# Side-chain swaps in a nanobody designed against an HNHc nuclease

The starting design was a nanobody (VHH) that laid its three binding loops, CDR1 to CDR3, across a largely helical face of an HNHc nuclease. All structures and binding changes described here were predicted by computation, and none was observed experimentally.

Target sequence: MEIAQGVIQEFNESGKAIIVADIPDFNRALLRKYKNVLIGFSDGRKISAKQMRKIYVLLKYIAEWIGDTEENTKALMKIQFNMQIQSVGKHIISFRDCDMTTAREFISLLINFMIENEIYSGEPLYLLNDDIEKYIYACLINKKCCVCGNHAQLHHVERVGMGRNRDSIYQVGMAVLPLCAVHHDECHKMSQYQFNKKYHLEPLKISDKDKNMFIKKYGLSKKNFEGGDA

Starting binder sequence: EVQLVESGGGLVQPGGSLRLSCVGSGRIEPFIRAGWYRQAPGQEPEFLARIVGIDNTNYADSVKGRFTISRDLAKSTVYLQMDYLKPEDTAVYYCNARGFRRSEEAWGQGTQVTVSS

Co-folded model of the target and the binder:
């Protein structure tokens, strides 16, 4: 795949844009009549001081767990991030030149790494995330409480049927959180709004794309993902 | 899924050197740790060397000073340089590595090293 930088020259009223870019191999593009391109959009904002602090706090804990220096750990995590990212222009060379969206994704990579490996954090991870949806998902796939990191079960914001009927109720679009027994109990002693506000949480809606994960890890059934036609 | 492939084994005379390589097949990504082990017939596996992160190395006493573990971050490759080889070093040599994800721990199939006149 050939990659080039471009600029938006203008927007039109129909929500389209004219993009001008240098073509890396113009003669080949002309001879082969290139037609289709993939376009990545930068958000135009630089990494914030708050994001920078989160990154270095997370790298400190990861470095202690790995048993290497913070500088070496930073280099290792940047290489991992750059190998995983397929979006044009999102590779991290220096945090100073990193846009806000790319920094958010890097913070999510570090947090996923910490959750999956059960790495101790002196600060709660729900305070260190920069993308709450990705944070909750990371807790879900690892069966970790999004408040404390202990083993979690699935908490439904809206009540589902009890007992035998649970297997037949369509659940796509229902909001959930992964909570341990202690925080599940606390959540029942206050409103969901109060609980979410206390811990800075946003429940995640069950998606059909995650069917296999929910069945395997949380005991949902195939029927919980069927019958939701509008 | 990570799969590891060792190479560089073979027959060498006592006092000689070999360099083993361990490469992740399919998808290349940095190992967060890697190590080398060996097993001679009828014996328990023996730890030889480990590298953690970029350059934090540990060695078994039996090979310290003779074996050197190293890595190439860009290629997701780890090496074992073996110098001053002895007949007692004859074994199948295995690499083990842990990728970025918890599920990405793997062992190679092994490479035979034979030290003989």
């Amino acid at each position: 795949m050939e990659i080039a930088q471009g600029v938006i020259q203008e927007f039109n009223e129909s929500g389209k844009a004219i993009i001008v870019a240098d073509i890396p191999d113009f003669n080949r593009a002309l001879l082969r009549k290139y037609k289709n391109v993939l376009i990545g959009f930068s958000d135009g904002r630089k990494i914030s001081a708050k994001q920078m602090r989160k990154i270095y706090v997370l790298l400190k804990y990861i470095a202690e767990w790995i048993g290497d220096t913070e500088e070496n750990t930073k280099a290792l995590m940047k290489i991992q991030f750059n190998m995983q990212i397929q979006s044009v222009g999102k590779h991290i060379i220096s945090f100073r030149d990193c846009d806000m969206t790319t920094a958010r994704e890097f913070i999510s990579l570090l947090i996923n790494f910490m959750i999956e490996n059960e790495i101790y954090s002196g600060e709660p991870l729900y305070l260190l995330n920069d993308d709450i949806e990705k944070y909750i998902y990371a807790c879900l796939i690892n069966k970790k409480c999004c408040v404390c990191g202990n083993h979690a079960q699935l908490h439904h914001v809206e009540r589902v049927g009890m007992g035998r009927n649970r297997d037949s109720i369509y659940q796509v679009g229902m909001a959930v959180l992964p909570l341990c027994a202690v925080h599940h109990d606390e959540c029942h002693k206050m409103s969901q709004y109060q609980f979410n506000k206390k811990y800075h949480l946003e429940p995640l809606k069950i998606s059909d794309k995650d069917k296999n994960m929910f069945i395997k890890k949380y005991g949902l059934s195939k029927k919980n993902f069927e019958g939701g036609d509008a | 899924e990570v799969q590891l492939v060792e190479s560089g084994g073979g027959l060498v005379q006592p006092g000689g050197s070999l360099r083993l390589s361990c490469v992740g097949s399919g998808r290349i990504e940095p190992f967060i740790r890697a190590g080398w082990y060996r097993q001679a017939p009828g014996q328990e596996p023996e730890f030889l060397a480990r590298i953690v992160g970029i350059d934090n190395t540990n060695y078994a006493d039996s090979v310290k000073g003779r074996f050197t573990i190293s890595r190439d971050l860009a290629k997701s490759t780890v090496y074992l340089q073996m110098d001053y080889l002895k007949p007692e070093d004859t074994a199948v040599y295995y690499c083990n590595a842990r990728g970025f994800r918890r599920s990405e721990e793997a062992w190679g199939q092994g490479t035979q090293v034979t030290v003989s006149s």

Residues are numbered sequentially along each chain, not by an antibody scheme. In CDR1, I28, P30 and I32 together covered target W65, L76, M83 and F113, while E29 hydrogen-bonded to target Q80. CDR2 lay along target I66, G67, D68 and N72, and framework L73 rested on target I79. In CDR3, F100 sat among target M77, Q80, L109 and F113, while R98 and R102 engaged the target's polar stretch from E116 to E118.

## Trial 1: D55->E and F100->Y

The first swaps replaced binder D55, which hydrogen-bonded to target N72 near the like-charged D68, and binder F100, which lay against target M77, Q80, L109 and F113. Once both were introduced, the nanobody became a much weaker binder in the prediction, so the starting design stood.

E55 made a backbone hydrogen bond to target D68 but remained near its charge. Y100 lost target M77 and hydrogen-bonded to the backbone of L109 and F113. The loss could not be assigned to either swap from this trial alone.

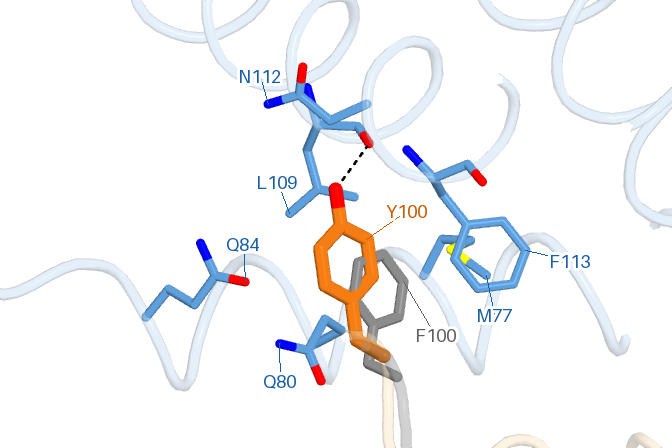
F100->Y, with the old side chain in gray, the new one in orange and target residues, including M77, L109 and F113, in blue. Here and below, any dashes link polar atoms that lie close in one sampled model; the text goes by what most predictions agree on, which may be fewer bonds.

## Trial 2: I54->L and F100->Y

Here F100->Y was paired with I54->L, at a CDR2 residue that rested on target N72 and bonded to D68 through its backbone. The pair probably left the binder holding the target far less tightly, according to the model, and was dropped. The variant could not be placed reliably, so its contacts were unknown.

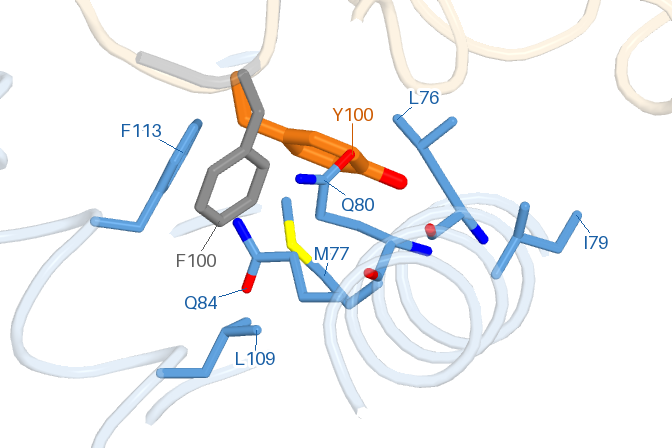
F100->Y overlaid on the earlier design's pose, near target M77, Q80, L109 and F113.

## Trial 3: I32->T and V52->S

Binder I32, against target W65 and F113, and binder V52, against target I66, both received small hydroxyl-bearing side chains. The model indicated that if these swaps were made, the binder would bind far worse. No dependable complex emerged. Both swaps removed nonpolar surface from hydrophobic contacts, a plausible cost, though their shares were not separated.

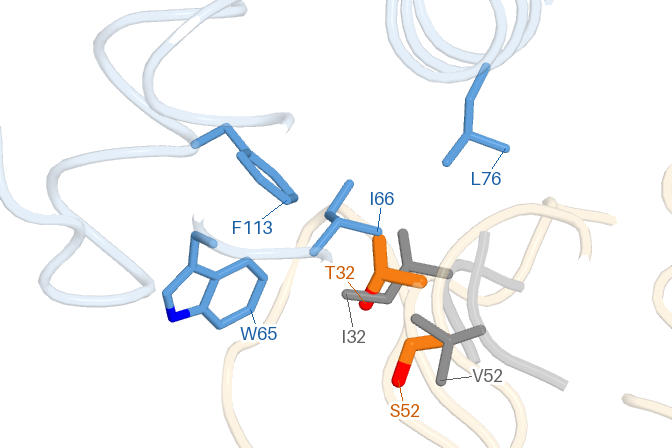
I32->T and V52->S beside target W65, I66, L76 and F113.

## Trial 4: F100->Y

F100->Y was next made alone, adding only a hydroxyl to the ring lodged among target M77, Q80, L109 and F113. Once it was in place, the nanobody became a far weaker predicted binder, with no well-defined position on the target. This swap could therefore have accounted for the first two losses, perhaps because the mostly nonpolar pocket accommodated a polar group poorly.

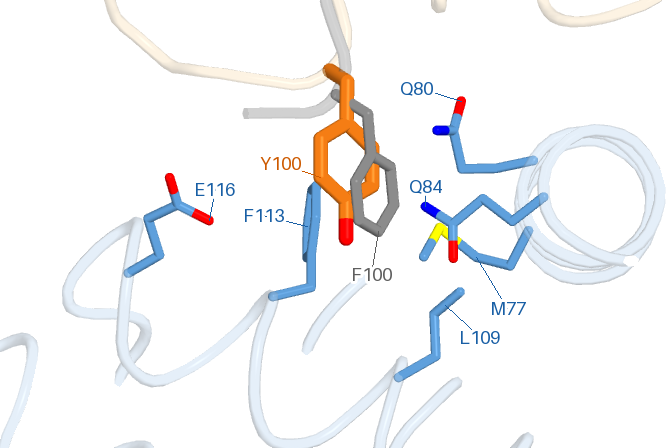
F100->Y among target M77, Q80, L109 and F113.

## Trial 5: E29->S and I54->L

These swaps shortened binder E29, which hydrogen-bonded to target Q80, and moved the branch point of binder I54, which touched target D68 and N72. By the prediction, they probably left the binder binding more tightly, and the variant became the best design so far.

S29 only grazed target Q80 and M83, L54 kept the contacts of isoleucine, and binder V52 came away from target I66. The contacts did not explain the gain, but the glutamate's hydrogen bond was evidently dispensable.

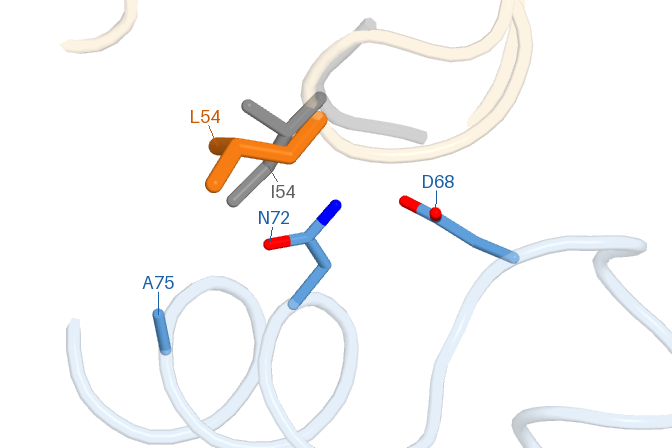
I54->L next to target D68, N72 and A75.

## Trial 6: S29->D

Binder S29, at the fringe of target Q80 and M83, was exchanged for aspartate. If this swap was made, the binder was expected to bind far worse than the best design so far, so serine stayed. No trustworthy pose was found. Charge alone seemed an incomplete explanation, since glutamate here had allowed a defined complex; a carboxylate held closer to the backbone may have disturbed CDR1.

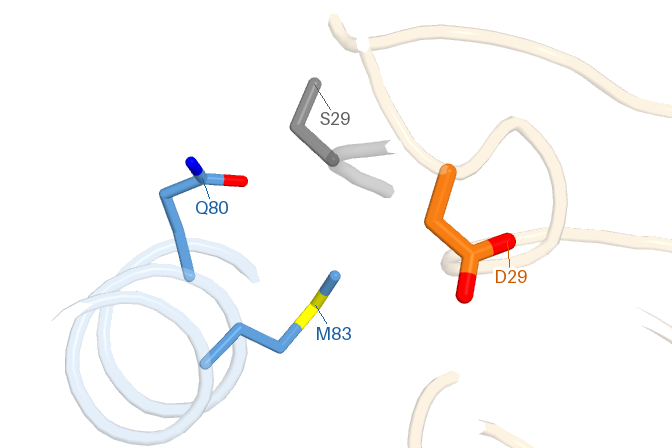
S29->D near target Q80 and M83.

## Trial 7: P30->I

Binder P30, which by now lay against target L76, Q80 and M83, was replaced with isoleucine. Once this swap was introduced, the nanobody became a tighter binder in the model, and I30 was carried forward.

I30 kept target L76 and Q80, gave up M83 and added a backbone hydrogen bond to Q80. Proline restricts the main chain and lacks an amide hydrogen, so its replacement may have freed the loop to form this bond while preserving nonpolar contact.

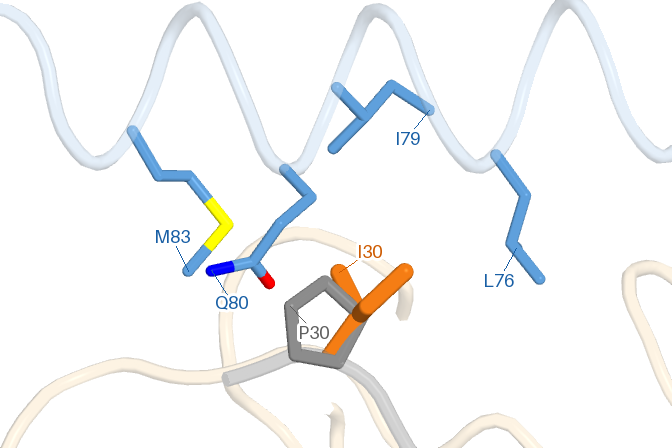
P30->I against target L76, I79, Q80 and M83.

## Trial 8: I32->R and R102->H

This trial changed binder I32, on target W65 and F113, and binder R102, which lay against target E116, hydrogen-bonded to it and formed a salt bridge with E118. In the calculation, the swaps probably left the binder binding much less tightly, and neither was kept. The complex was too uncertain to interpret. A charge placed against aromatic residues and the likely loss of the salt bridge could each have contributed.

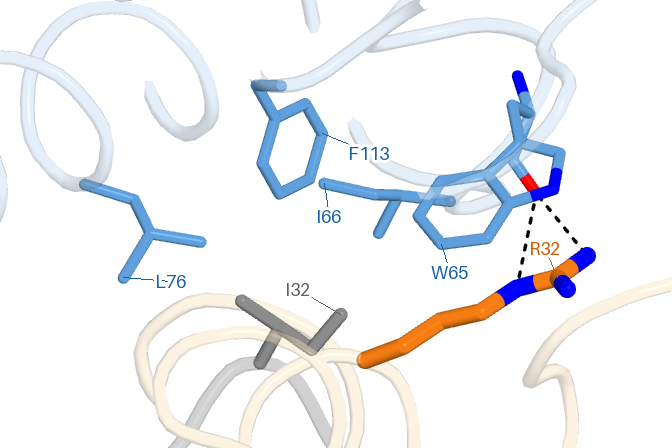
I32->R beside target W65, I66, L76 and F113.

## Trial 9: S29->Y and D55->Y

Tyrosine replaced both binder S29, which skimmed target Q80 and M83, and binder D55, which bonded to target N72 close to the acidic D68. With these swaps made, the binder was predicted to bind better, and the variant became the best design so far.

Y29 only brushed target M83, and Y55 only brushed target D68 and N72. Binder I30 gained target I79 but lost its bond to Q80, while binder L73 left target I79. Relief of the repulsion from target D68 was a plausible reason, although neither swap was tested alone.

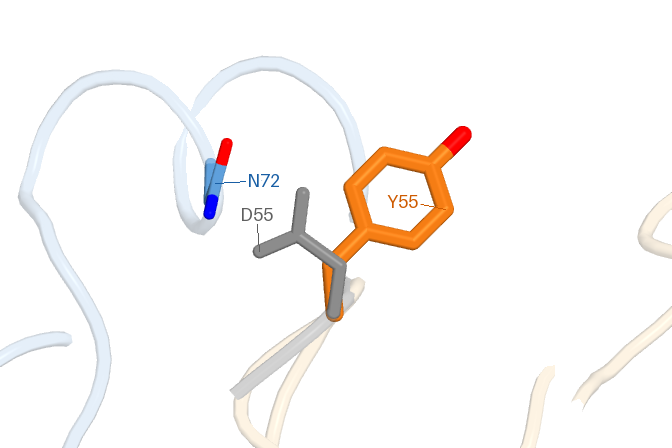
D55->Y near target N72.

## Trial 10: Y29->N and G53->N

Asparagine was placed at two lightly engaged positions: binder Y29, near target M83, and binder G53, near target I66, D68 and L76. Once the pair was introduced, the computed binding became much weaker, and both were discarded. No reliable arrangement was obtained. Glycine may have been needed for lack of room or for the shape of CDR2, but Y29->N could also have been responsible.

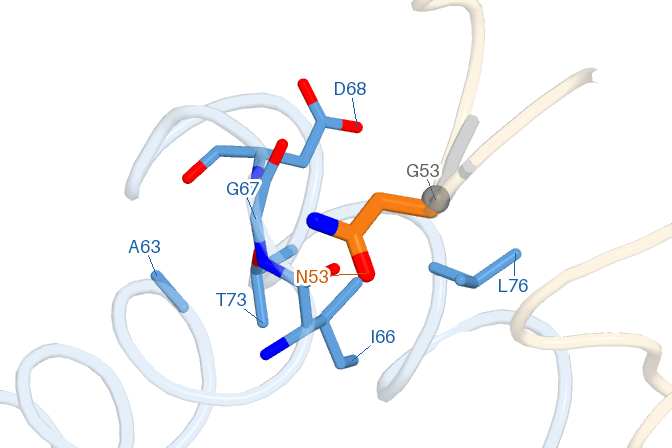
G53->N overlaid on the earlier design's pose, near target I66, G67, D68 and L76.

## Trial 11: F100->Q

Glutamine replaced binder F100, still seated among target M77, Q80, L109 and F113. This probably left the modelled binder gripping the target far less tightly, and its placement became uncertain. A flexible polar amide presumably could not substitute for the broad nonpolar face of the ring.

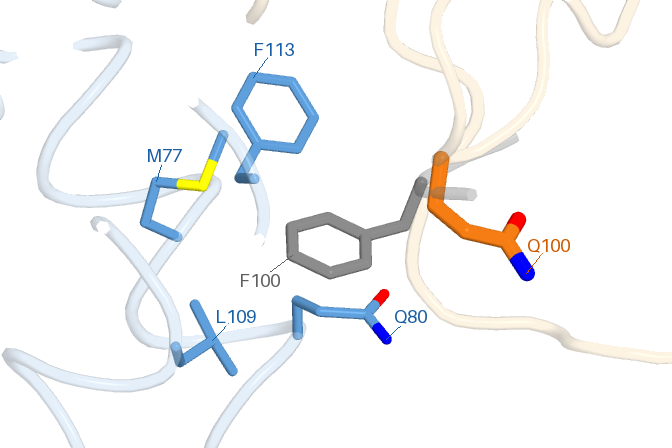
F100->Q overlaid on the earlier design's pose, among target M77, Q80, L109 and F113.

## Trial 12: I30->V and L54->I

Binder I30, on target L76 and I79, was trimmed by one carbon, and binder L54, at target D68 and N72, reverted to isoleucine. If both swaps were made, the model held, the binder would bind far worse, so neither was retained.

V30 touched target L76, I79 and Q80, and I54 matched the contacts of leucine. Elsewhere, binder L73 regained target I79, and binder I32 lost target W65. A shift in the seating of CDR1 may have mattered, but these modest changes hardly explained so large a loss.

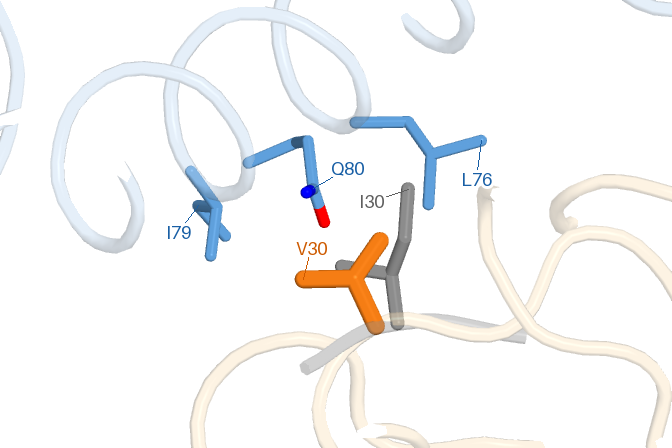
I30->V against target L76, I79 and Q80.

## Trial 13: Y29->E and R102->S

Binder Y29, just reaching target M83, returned to glutamate, while serine replaced binder R102, the partner of target E116 and E118. Once these were introduced, the nanobody became a weaker predicted binder, and the best design so far was unchanged.

E29 made only glancing contact with target Q80 and M83, as did S102 with target N117. Binder I30 traded target I79 for its earlier bond to Q80, and binder R98 gained target W65. Losing the salt bridge and hydrogen bonds of R102 was a likely cost, though E29 may have shared the blame.

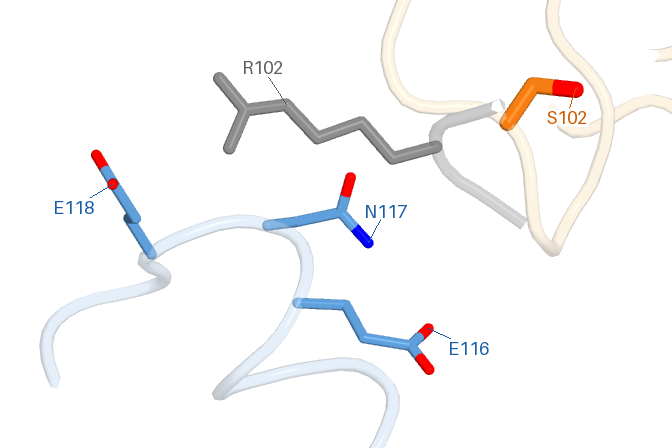
R102->S beside target E116, N117 and E118.

## Trial 14: Y29->R and F31->R

Two CDR1 aromatics became arginine: Y29, which scarcely met target M83, and F31, which scarcely met target L76. On the prediction, this probably left the binder bound far less tightly, and the pair was set aside. The model settled on no clear complex. F31 may have supported the loop itself, or two added charges may have suited this nonpolar surface poorly.

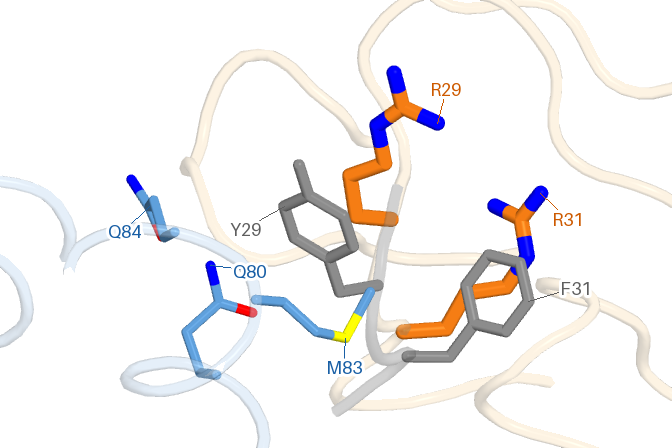
Y29->R and F31->R near target Q80, M83 and Q84.

## Trial 15: I32->E and R102->G

These swaps put an acid in place of binder I32, on target W65 and F113, and removed the side chain of binder R102, at target E116 and E118. If they were made, binding was expected to be far worse, and no credible pose remained. Because losing R102 had been less damaging in trial 13, the charge at position 32 was suspect, although glycine might also have loosened CDR3.

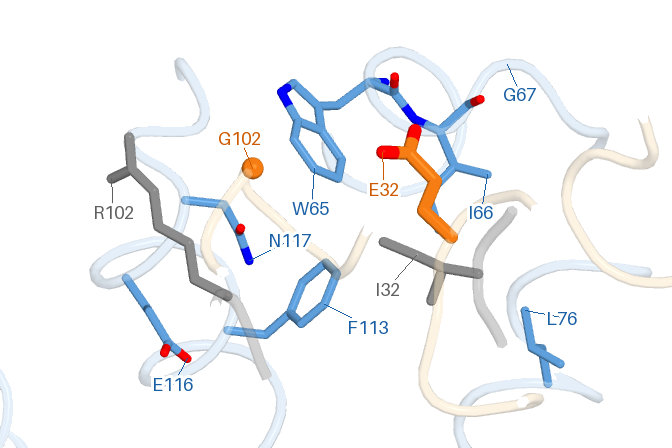
I32->E and R102->G overlaid on the earlier design's pose, near target W65, F113, E116 and N117.

## Trial 16: F100->Y

F100->Y was made alone again, now with CDR1 and CDR2 altered, at the ring still contacting target M77, Q80, L109 and F113. Once it was introduced, the nanobody became a much weaker binder in the model, and phenylalanine stayed.

Y100 kept those neighbors and hydrogen-bonded to the backbone of target L109 and F113, while binder R101 lost a salt bridge with target E116. Backbone groups in a helix are usually already paired, so the new bonds may not have repaid the cost of stripping water from the hydroxyl.

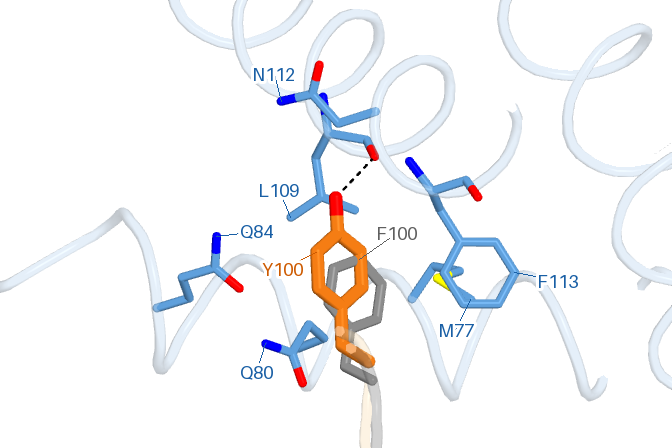
F100->Y surrounded by target M77, Q80, L109, N112 and F113.

## The design carrying E29->Y, P30->I, I54->L and D55->Y

The best design overall was that of trial 9, which built on trials 5 and 7. It was predicted to bind far better than the starting design, through a confidently modelled interface.

Final binder sequence: EVQLVESGGGLVQPGGSLRLSCVGSGRIYIFIRAGWYRQAPGQEPEFLARIVGLYNTNYADSVKGRFTISRDLAKSTVYLQMDYLKPEDTAVYYCNARGFRRSEEAWGQGTQVTVSS

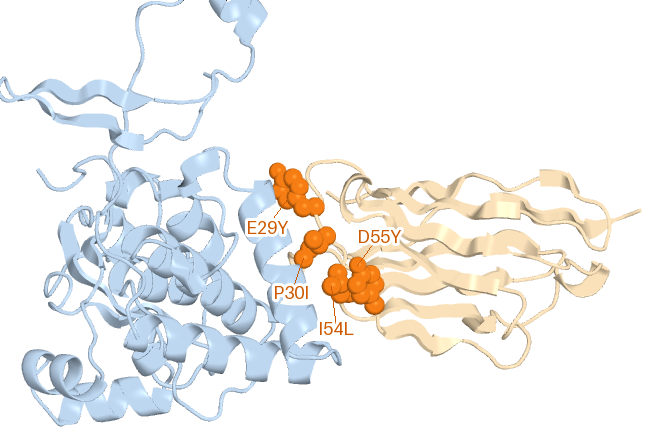
The whole final complex, with the target in pale blue, the binder in pale orange and the side chains that differ from the start as orange spheres.

## What the predictions favored

The predictions favored a nonpolar center with polar contacts around it. The clearest preference was for binder F100 among target M77, Q80, L109 and F113, where tyrosine and glutamine were each very costly alone. Isoleucine outperformed proline at binder position 30, over target L76 and I79. Binder I32 covered target W65 and F113, and every variant making it polar or charged fared badly, though always alongside another swap.

At one edge, binder R98, R101 and R102 supplied hydrogen bonds and positive charge to target N117, E116 and E118. At the other, binder V52, L54 and N56 followed the target's G67 and D68 loop. Paired swaps suggested, without isolating the effects, a preference for glycine at binder position 53, leucine at 54 and an uncharged residue at 55.

The changes to avoid were polar groups in the hydrophobic center, even when they added hydrogen bonds, aspartate at binder position 29 and, less certainly, removal of the arginine facing target E118.